Designing a minibinder against Cgl1544

A lone tryptophan, set on a strand near a methionine and several threonines, marks the binding site on the UPF0237 protein Cgl1544/cg1742 from Corynebacterium glutamicum. The site spans a sheet and the C-terminal helix, and the binder is a helical protein of 71 residues.

Target sequence: MFAIMTVTGQDHTGIIAAVSTALAELDVNIHNVSQTIMDQWFTMILHVGFDESVLDIATVQERMKPVEKEQGLVIRIQSEALFNAVNEI

Starting binder: SNIFEFLIRNGDLIGIYALFEHIYIKERGKVDEYLEEMKEAVRRVIKDPKEAEKTIERVEKIVELVKKLLN

Predicted starting complex, target first:
Amino acid sequence: MFAIMTVTGQDHTGIIAAVSTALAELDVNIHNVSQTIMDQWFTMILHVGFDESVLDIATVQERMKPVEKEQGLVIRIQSEALFNAVNEI
Amino acid sequence: SNIFEFLIRNGDLIGIYALFEHIYIKERGKVDEYLEEMKEAVRRVIKDPKEAEKTIERVEKIVELVKKLLN
């Protein structure tokens, strides 16, 4: 399954390490990363893949909550289809 | 340049969505203020008035999508 994870918040050291470590522990593969830091905004968009016979979007979203709390971020995951629709707007 | 201009200049609609999702979750009362700032950034970056208005409509639709999905 292909999905897009978005990570936003106030920039600080260690964000990429925390997010990527958590994804690796979930056996979520990172296909592409786009990161922007401006005006103290950290914004990262990850194109990810995982085995949907063992994980689903809701489970990944729930498993990322400790990272959200620990890092002071908003982390959301959505199907690639949602963001195909966003790009069509 | 600021984050709004950067996202518009690069056509990063997913980035715009993520930014407004964050604002809606963490600073819901400021969504309209940030939306106006984004519209101003569109007008600064996109010189063609017709294209700028199309982009503003896209940003408004993105914000509405954020609201629908988080309600």
């Amino acid at each position: 399954m292909f999905a897009i994870m978005t990570v936003t918040g106030q920039d600080h050291t260690g964000i990429i390490a925390a997010v990527s470590t958590a994804l690796a522990e979930l056996d979520v593969n990172i296909h592409n990363v786009s990161q922007t830091i401006m005006d103290q905004w950290f914004t990262m968009i990850l194109h990810v893949g995982f085995d949907e016979s063992v994980l689903d979007i809701a489970t990944v979203q729930e498993r990322m909550k400790p990272v959200e709390k620990e890092q002071g971020l908003v982390i959301r995951i959505q199907s690639e289809a949602l963001f195909n629709a966003v790009n069509e707007i | 340049s600021n984050i709004f201009e950067f996202l518009i200049r690069n056509g990063d609609l997913i980035g715009i969505y993520a930014l407004f999702e964050h604002i809606y979750i963490k600073e819901r009362g400021k969504v309209d203020e940030y939306l106006e700032e984004m519209k101003e950034a569109v007008r600064r970056v996109i010189k063609d008035p017709k294209e700028a208005e199309k982009t503003i409509e896209r940003v408004e639709k993105i914000v509405e999508l954020v609201k629908k999905l988080l309600n």

Every structure and effect on binding here is computed by a predictive model, and none is measured. Each variant is made from, and compared with, the best design so far, called the reference. Edited residues always belong to the binder, and the partners they touch to the target.

1. Q: Binder Leu13 and Ala18, in helix 2, rest on target Asn87 and Thr6, while Arg58, in helix 4, hydrogen-bonds to the Ile89 backbone. What do p.Leu13His, p.Ala18Leu and p.Arg58Lys do?

A: Predicted binding is greatly reduced. Leu18 reaches Thr6, Thr8, Thr43 and Ile45, but His13 only grazes the target and Lys58 loses the hydrogen bond. Helix 1 also loses some contacts, so the leucine may wedge the surfaces apart.

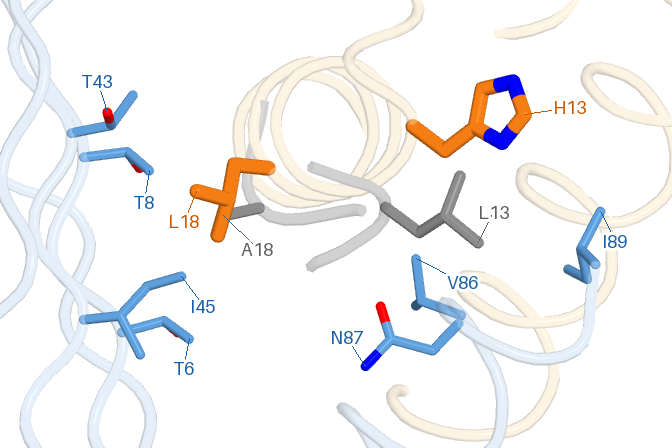
The edits p.Ala18Leu and p.Leu13His near target Thr6, Thr43 and Asn87, with old side chains gray, new ones orange and target residues blue. The close-ups each come from a single predicted structure, whose polar contacts are dashed; some don't hold up in repeat predictions, and the text doesn't count them.

2. Q: His22, in helix 2, hydrogen-bonds to Thr8 and touches Trp41 and Val74. Arg28, in helix 3, has no lasting partner, and Arg58 holds Ile89. What follows from p.His22Met, p.Arg28Lys and p.Arg58Lys?

A: The predicted effect is negative. Met22 lies against Thr8, Met38 and Trp41, but the binder shifts and its Ile3 comes away. Methionine cannot reproduce the histidine's hydrogen bonds, which probably help position the helix.

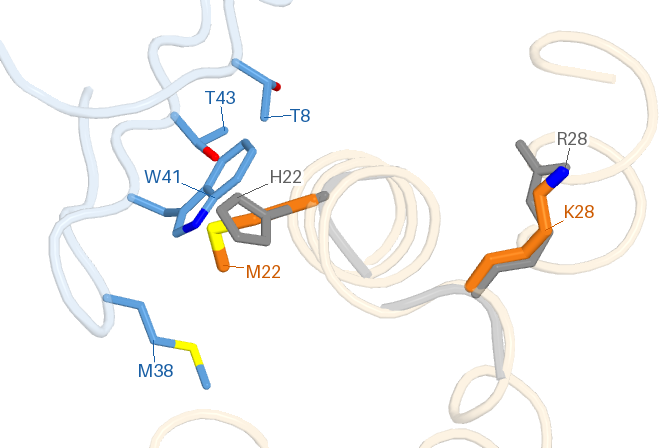
The edits p.His22Met and p.Arg28Lys, with target Thr8, Met38 and Trp41 and the old binder overlaid on the new pose.

3. Q: Phe6, in helix 1, covers Thr36 and Met38. Leu13 touches Asn87, and Ile14 sits among Ile45, Phe83 and Asn87. How do p.Phe6Ile, p.Leu13Val and p.Ile14Gln fare?

A: This variant is far less likely to bind, by the model, which cannot place it reliably. A polar glutamine in a greasy patch is one plausible cause, and the shrinking of two hydrophobic side chains is another.

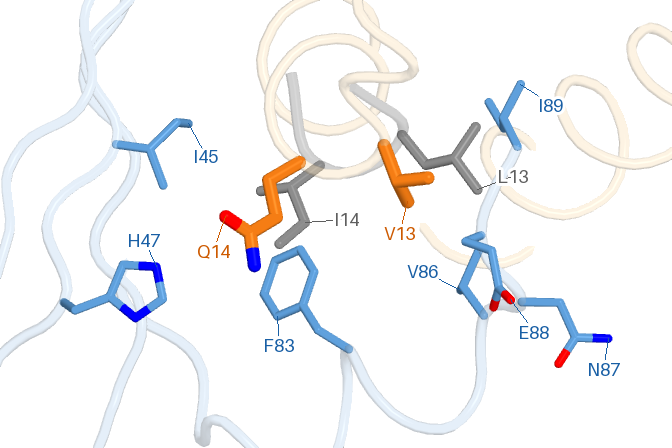
The edits p.Ile14Gln and p.Leu13Val, with target Ile45, Phe83 and Asn87.

4. Q: Ile3, in helix 1, touches Met38 and Trp41, and its backbone hydrogen-bonds to Asp39. Leu13 meets Asn87, and His22 bonds to Thr8. What about p.Ile3Pro, p.Leu13Gly and p.His22Met?

A: The set is predicted to impair binding. The binder moves, Gly13 makes a backbone bond to Asn87, and Met22 touches Thr8 without bonding. Pro3 has no stable contact, perhaps because proline has no backbone NH to donate.

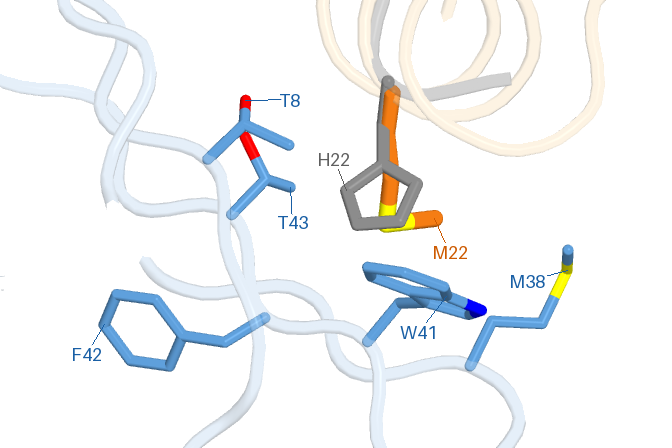
The edit p.His22Met near target Thr8, Trp41 and Thr43, with the old binder superimposed on the new pose.

5. Q: Ile14 lies against Ile45, Phe83 and Asn87, Lys26 touches Val74, and Leu70, in helix 4, brushes Arg76. What comes of p.Ile14Tyr, p.Lys26Leu and p.Leu70Gln?

A: Predicted binding is essentially unchanged, and the reference stays. Tyr14 spans Ile4, Ile45, His47 and Phe83, Leu26 keeps Val74, and Gln70 hydrogen-bonds to Arg76. Binder Glu21 loses its salt bridge to Arg76, so gains and losses may cancel.

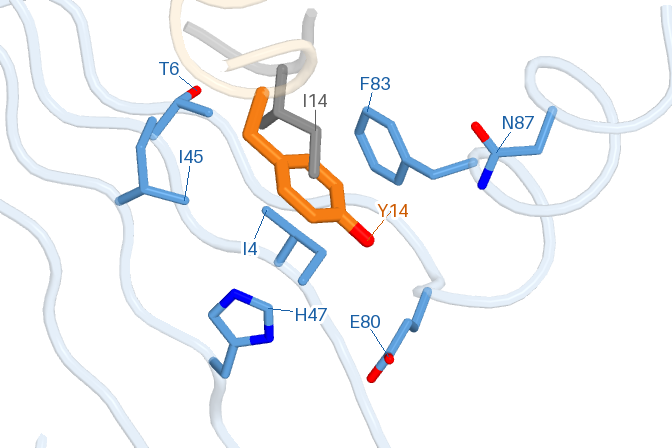
The edit p.Ile14Tyr among target Ile4, Ile45, His47 and Phe83.

6. Q: Ile3 rests on Met38 and Trp41, Gly15 in helix 2 hardly reaches Ile45, and Ile62 in helix 4 meets Val86. What do p.Ile3Val, p.Gly15Tyr and p.Ile62Met bring?

A: Predicted binding is improved, and this variant becomes the reference. Tyr15 lies across Gln35, Thr36, Thr43 and Ile45, hydrogen-bonding to Ser34 and the Gln35 backbone. Val3 and Met62 keep the old hydrophobic partners. Filling the space beside glycine probably helps, though that edit is not tested alone.

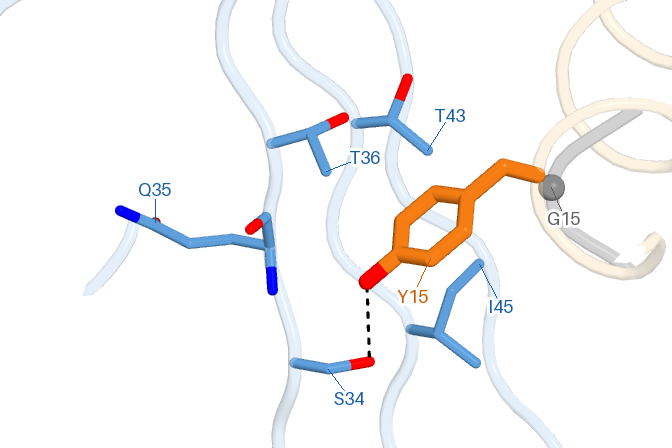
The edit p.Gly15Tyr beside target Ser34, Gln35, Thr36 and Ile45.

7. Q: Along helix 2, Ala18 touches Thr6, Glu21 bonds to Thr6 and leans on Arg76, and Ile25 and Lys26 share Val74. What happens with p.Ala18Thr, p.Glu21Gln, p.Ile25Asp and p.Lys26Trp?

A: The combination is computed to be highly unfavorable, and no trustworthy arrangement emerges. A charged aspartate facing valine could be costly, as could a branched threonine in alanine's small space.

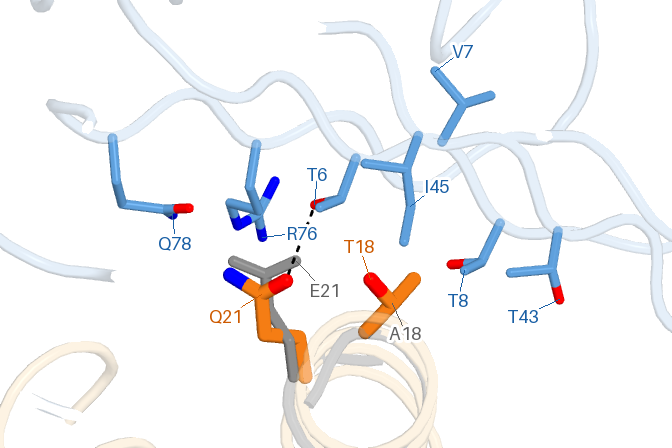
The edits p.Ala18Thr and p.Glu21Gln, with target Thr6, Arg76 and Gln78.

8. Q: Tyr15 covers the sheet and bonds to Ser34, Leu19 touches Trp41, and Arg58 now lacks a regular partner. How do p.Tyr15Gly, p.Leu19Val and p.Arg58Lys compare?

A: The predicted effect is probably negative. Val19 still meets Trp41 and Lys58 bonds to the Ile89 backbone, but Gly15 only skims Thr43 and Ile45. Any loss may come from leaving the ring's space empty.

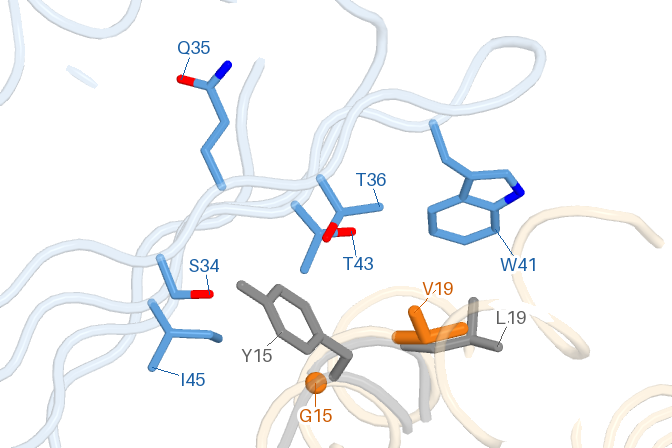
The edits p.Tyr15Gly and p.Leu19Val near target Ser34, Trp41 and Thr43.

9. Q: Tyr15 spans Thr36, Thr43 and Ile45, while Ala18 and Glu21 both contact Thr6. What is the effect of p.Tyr15Trp, p.Ala18Tyr and p.Glu21Tyr?

A: Predicted binding is sharply reduced, with no dependable structure of the complex. Three enlarged side chains on one face of helix 2 may keep it from settling onto the sheet.

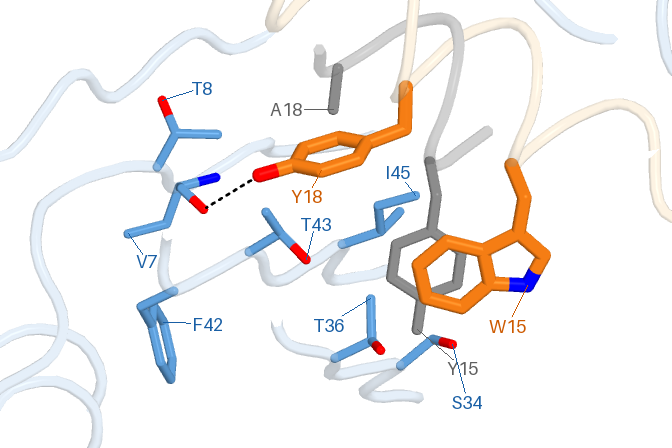
The edits p.Ala18Tyr and p.Tyr15Trp, with target Thr8, Thr36, Thr43 and Ile45.

10. Q: Val3 touches Met38 and Trp41, Leu7 in helix 1 grazes Thr36, and Tyr15 bonds to Ser34 and Gln35. Where do p.Val3Phe, p.Leu7Gln and p.Tyr15Lys lead?

A: By the model, this variant is less likely to bind. Phe3 adds Thr36 and Thr43, Gln7 stays marginal, and Lys15 bonds to Ser34 and Thr36. Binder Glu21 loses its bond to Thr6, but the contacts do not clearly explain the result.

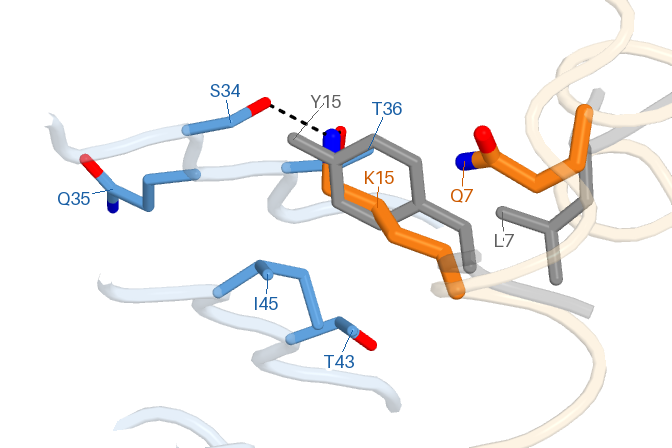
The edits p.Tyr15Lys and p.Leu7Gln beside target Ser34, Gln35 and Thr36.

11. Q: Tyr15 lies on the sheet, His22 bonds to Thr8 beside Trp41 and Val74, and Arg58 has no consistent contact. What do p.Tyr15Gly, p.His22Gln and p.Arg58Lys do together?

A: They are predicted to impair binding severely. Gly15 scarcely meets Ile45, Gln22 bonds to Thr43 instead of Thr8, and Lys58 touches Ile89. The binder shifts and helix 1 loses contacts, suggesting that two positioning side chains have gone at once.

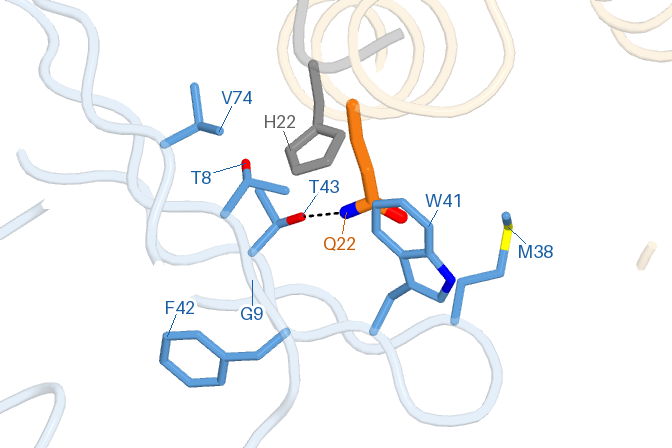
The edit p.His22Gln among target Thr8, Trp41, Thr43 and Val74.

12. Q: Ile14 touches Ile45 and Phe83, Tyr15 covers Thr36 and Thr43, and Ile25 meets Val74 and Arg76. How about p.Ile14Phe, p.Tyr15Asn and p.Ile25Leu?

A: The predicted effect is strongly negative. Phe14 adds Leu82 and Val86, and Leu25 keeps both partners. Asn15 bonds to Thr36 and Thr43 without the ring's packing, while binder Val3 leaves Met38 and Trp41. The new contacts apparently fail to repay these losses.

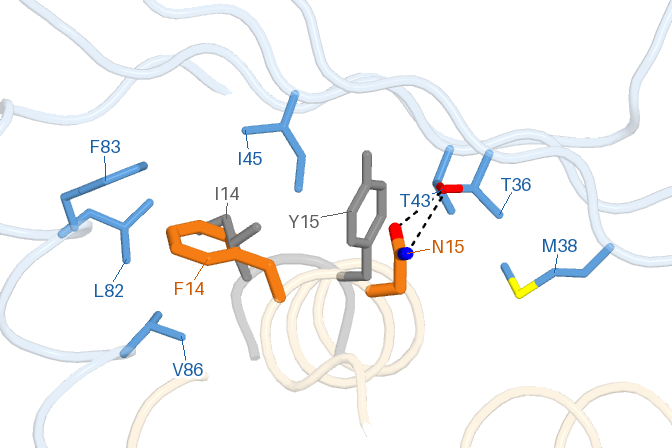
The edits p.Tyr15Asn and p.Ile14Phe near target Thr36, Thr43 and Phe83.

13. Q: Leu7 brushes Thr36, Tyr15 bonds to Ser34 and Gln35, and Leu65, in helix 4, just reaches Leu82. What results from p.Leu7Gln, p.Tyr15Thr and p.Leu65Val?

A: The model finds binding much less likely and cannot settle on a placement. Making position 7 polar while shortening position 15 may leave the surface around target Thr36 poorly covered.

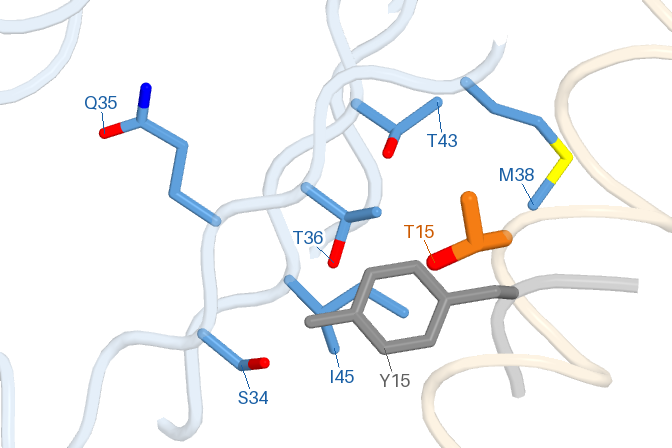
The edit p.Tyr15Thr, with target Ser34, Thr36, Thr43 and Ile45.

14. Q: Phe6 rests on Thr36 and Met38, Ile14 on Ile45 and Phe83, and Tyr15 on the sheet around Thr43. How do p.Phe6Ile, p.Ile14Phe and p.Tyr15Ser turn out?

A: The set is computed to be unfavorable. Phe14 gains Ile4, Leu82 and Val86, but Ile6 keeps only Met38 and Ser15 makes only glancing contact. Lost coverage of the sheet probably outweighs the gain.

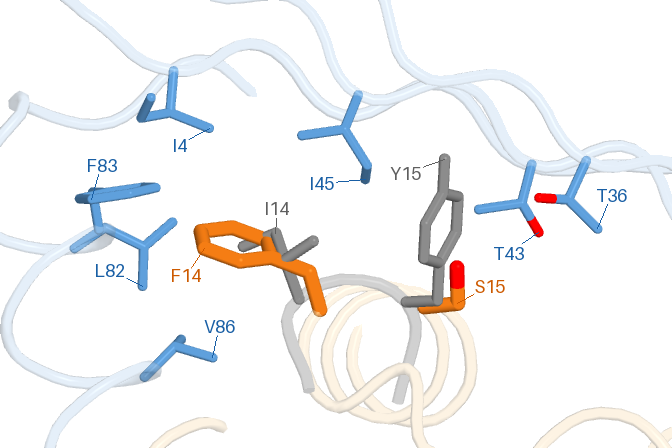
The edits p.Ile14Phe and p.Tyr15Ser beside target Thr36, Ile45 and Phe83.

15. Q: Leu7 skims Thr36, Leu13 now has no lasting partner, and Ile14 touches Ile45 and Phe83. What follows from p.Leu7Phe, p.Leu13Trp and p.Ile14Met?

A: The predicted effect is positive, and all three edits enter the reference. Phe7 reaches Trp41, Trp13 brushes Val86, and Met14 fits among Ile45, Leu82, Phe83 and Val86. Binder Tyr17 and Glu21 gain hydrogen bonds to Gln78. Flexible methionine may suit this junction of sheet and helix, although the credit cannot be divided.

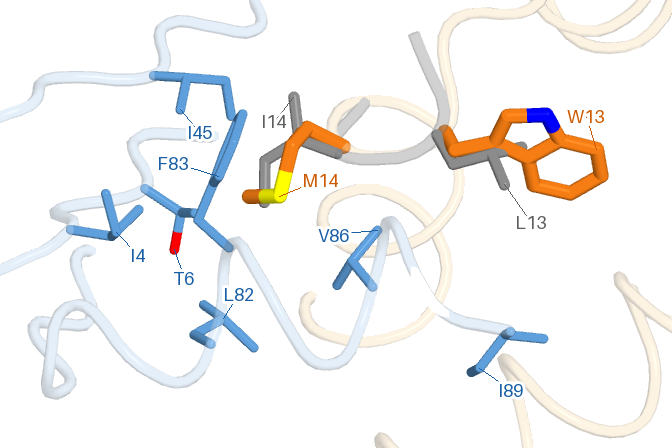
The edits p.Ile14Met and p.Leu13Trp near target Ile45, Leu82, Phe83 and Val86.

16. Q: Val3 touches Met38 and Trp41, Phe6 covers Thr36 and Met38, and Leu19 leans on Trp41. What do p.Val3Ile, p.Phe6Tyr and p.Leu19Ile bring?

A: Predicted binding is reduced. All three positions keep their partners, and Ile3 adds a backbone bond to Asp39. Binder Phe7 loses Trp41 and Arg58 loses a bond to Val86, but other contacts form, so the cause is unclear.

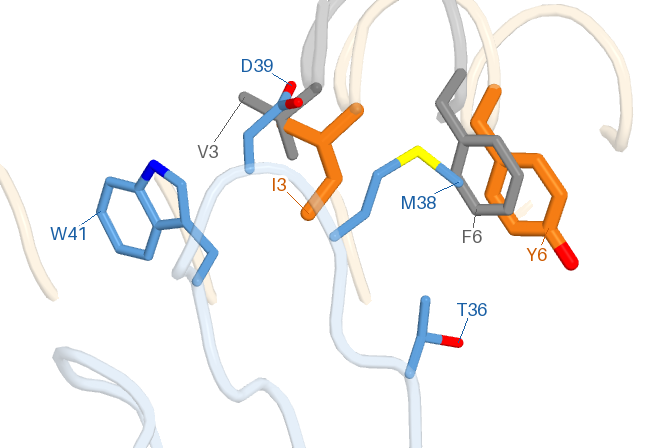
The edits p.Val3Ile and p.Phe6Tyr beside target Thr36, Met38, Asp39 and Trp41.

17. Q: Val3, Phe6 and Leu19 contact the patch around Met38 and Trp41, while Tyr15 bonds to Ser34 and Gln35 and covers Thr43. What if p.Val3Ile, p.Phe6Tyr and p.Leu19Ile come with p.Tyr15Gly?

A: The four are predicted to improve binding slightly and are carried forward. Gly15 has no stable contact, Ile3 adds Thr36, Tyr6 and Ile19 keep their partners, and Phe7 moves from Trp41 to Thr43. Only glycine separates this variant from the previous one, so it is favored in this setting. Phe7 may take over part of the tyrosine's space, an option missing from the earlier variants that lose Tyr15.

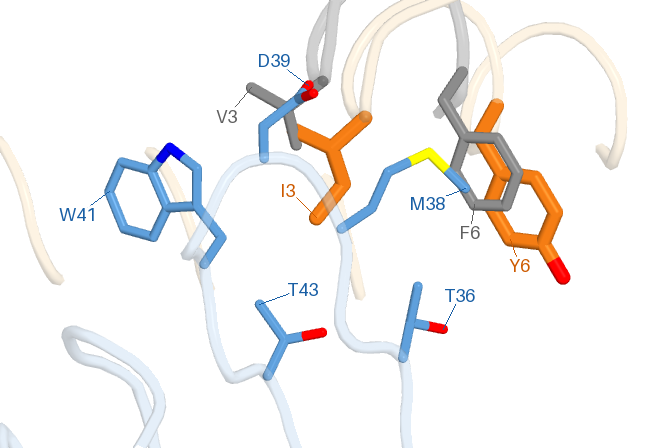
The edits p.Val3Ile and p.Phe6Tyr near target Thr36, Met38, Trp41 and Thr43.

18. Q: Ser1 and Asn2, at the binder's tip, graze Met38 and Asp39. His22 bonds to Thr8, and Lys26 touches Val74. What happens with p.Ser1Arg, p.Asn2Tyr, p.His22Gly and p.Lys26Val?

A: Predicted binding is greatly reduced, and the binder's position becomes uncertain. Glycine removes the histidine's hydrogen bonds and packing and may loosen the helix, which makes it the likeliest cause.

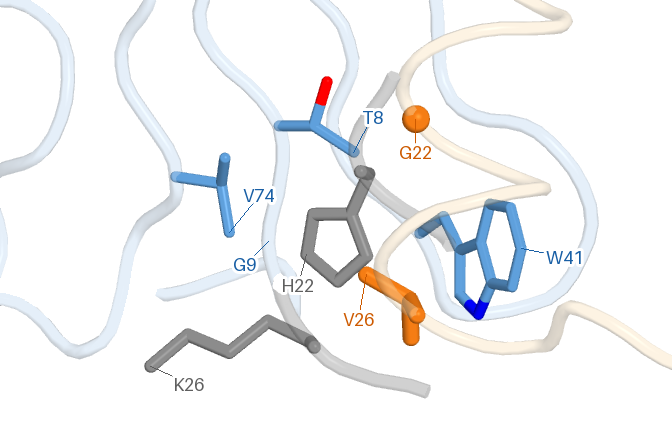
The edits p.His22Gly and p.Lys26Val, with target Thr8, Trp41 and Val74.

The best design is variant 17, which the model places with confidence and finds far more likely to bind than the start. It carries p.Phe6Tyr, p.Leu7Phe, p.Leu13Trp, p.Ile14Met, p.Leu19Ile and p.Ile62Met.

Final binder: SNIFEYFIRNGDWMGIYAIFEHIYIKERGKVDEYLEEMKEAVRRVIKDPKEAEKTIERVEKMVELVKKLLN

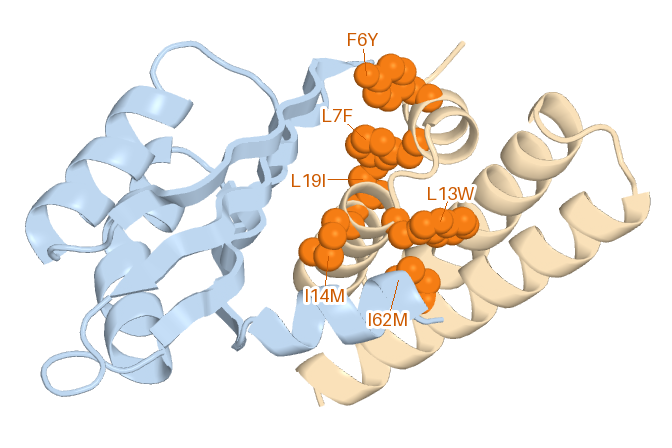
The whole final complex, with the target pale blue, the binder pale orange and side chains that differ from the start as orange spheres.

What does this target want? Since edits come in groups, most preferences are inferences. In binder helix 2, the predictions favor histidine at 22 to bond with target Thr8, a small alanine at 18 against Thr6, and a flexible hydrophobic residue at 14 between Ile45 and the C-terminal helix. Binder Tyr17 and Glu21 supply hydrogen bonds to Gln78, and Ile25 covers Val74.

Around target Thr36, Met38 and Trp41, the predictions favor aliphatic side chains at binder positions 3 and 19 and an aromatic one at 6. Target Thr43 seems best covered by a single ring, from either binder Tyr15 or, with glycine at 15, Phe7. In helix 4, binder Arg58, Met62 and Leu65 hold the target's C-terminal end through hydrogen bonds and hydrophobic contact.

The predictions disfavor variants that replace His22, enlarge Ala18, put glutamine at 14 or aspartate at 25, or remove Tyr15 without Phe7 there to take its place.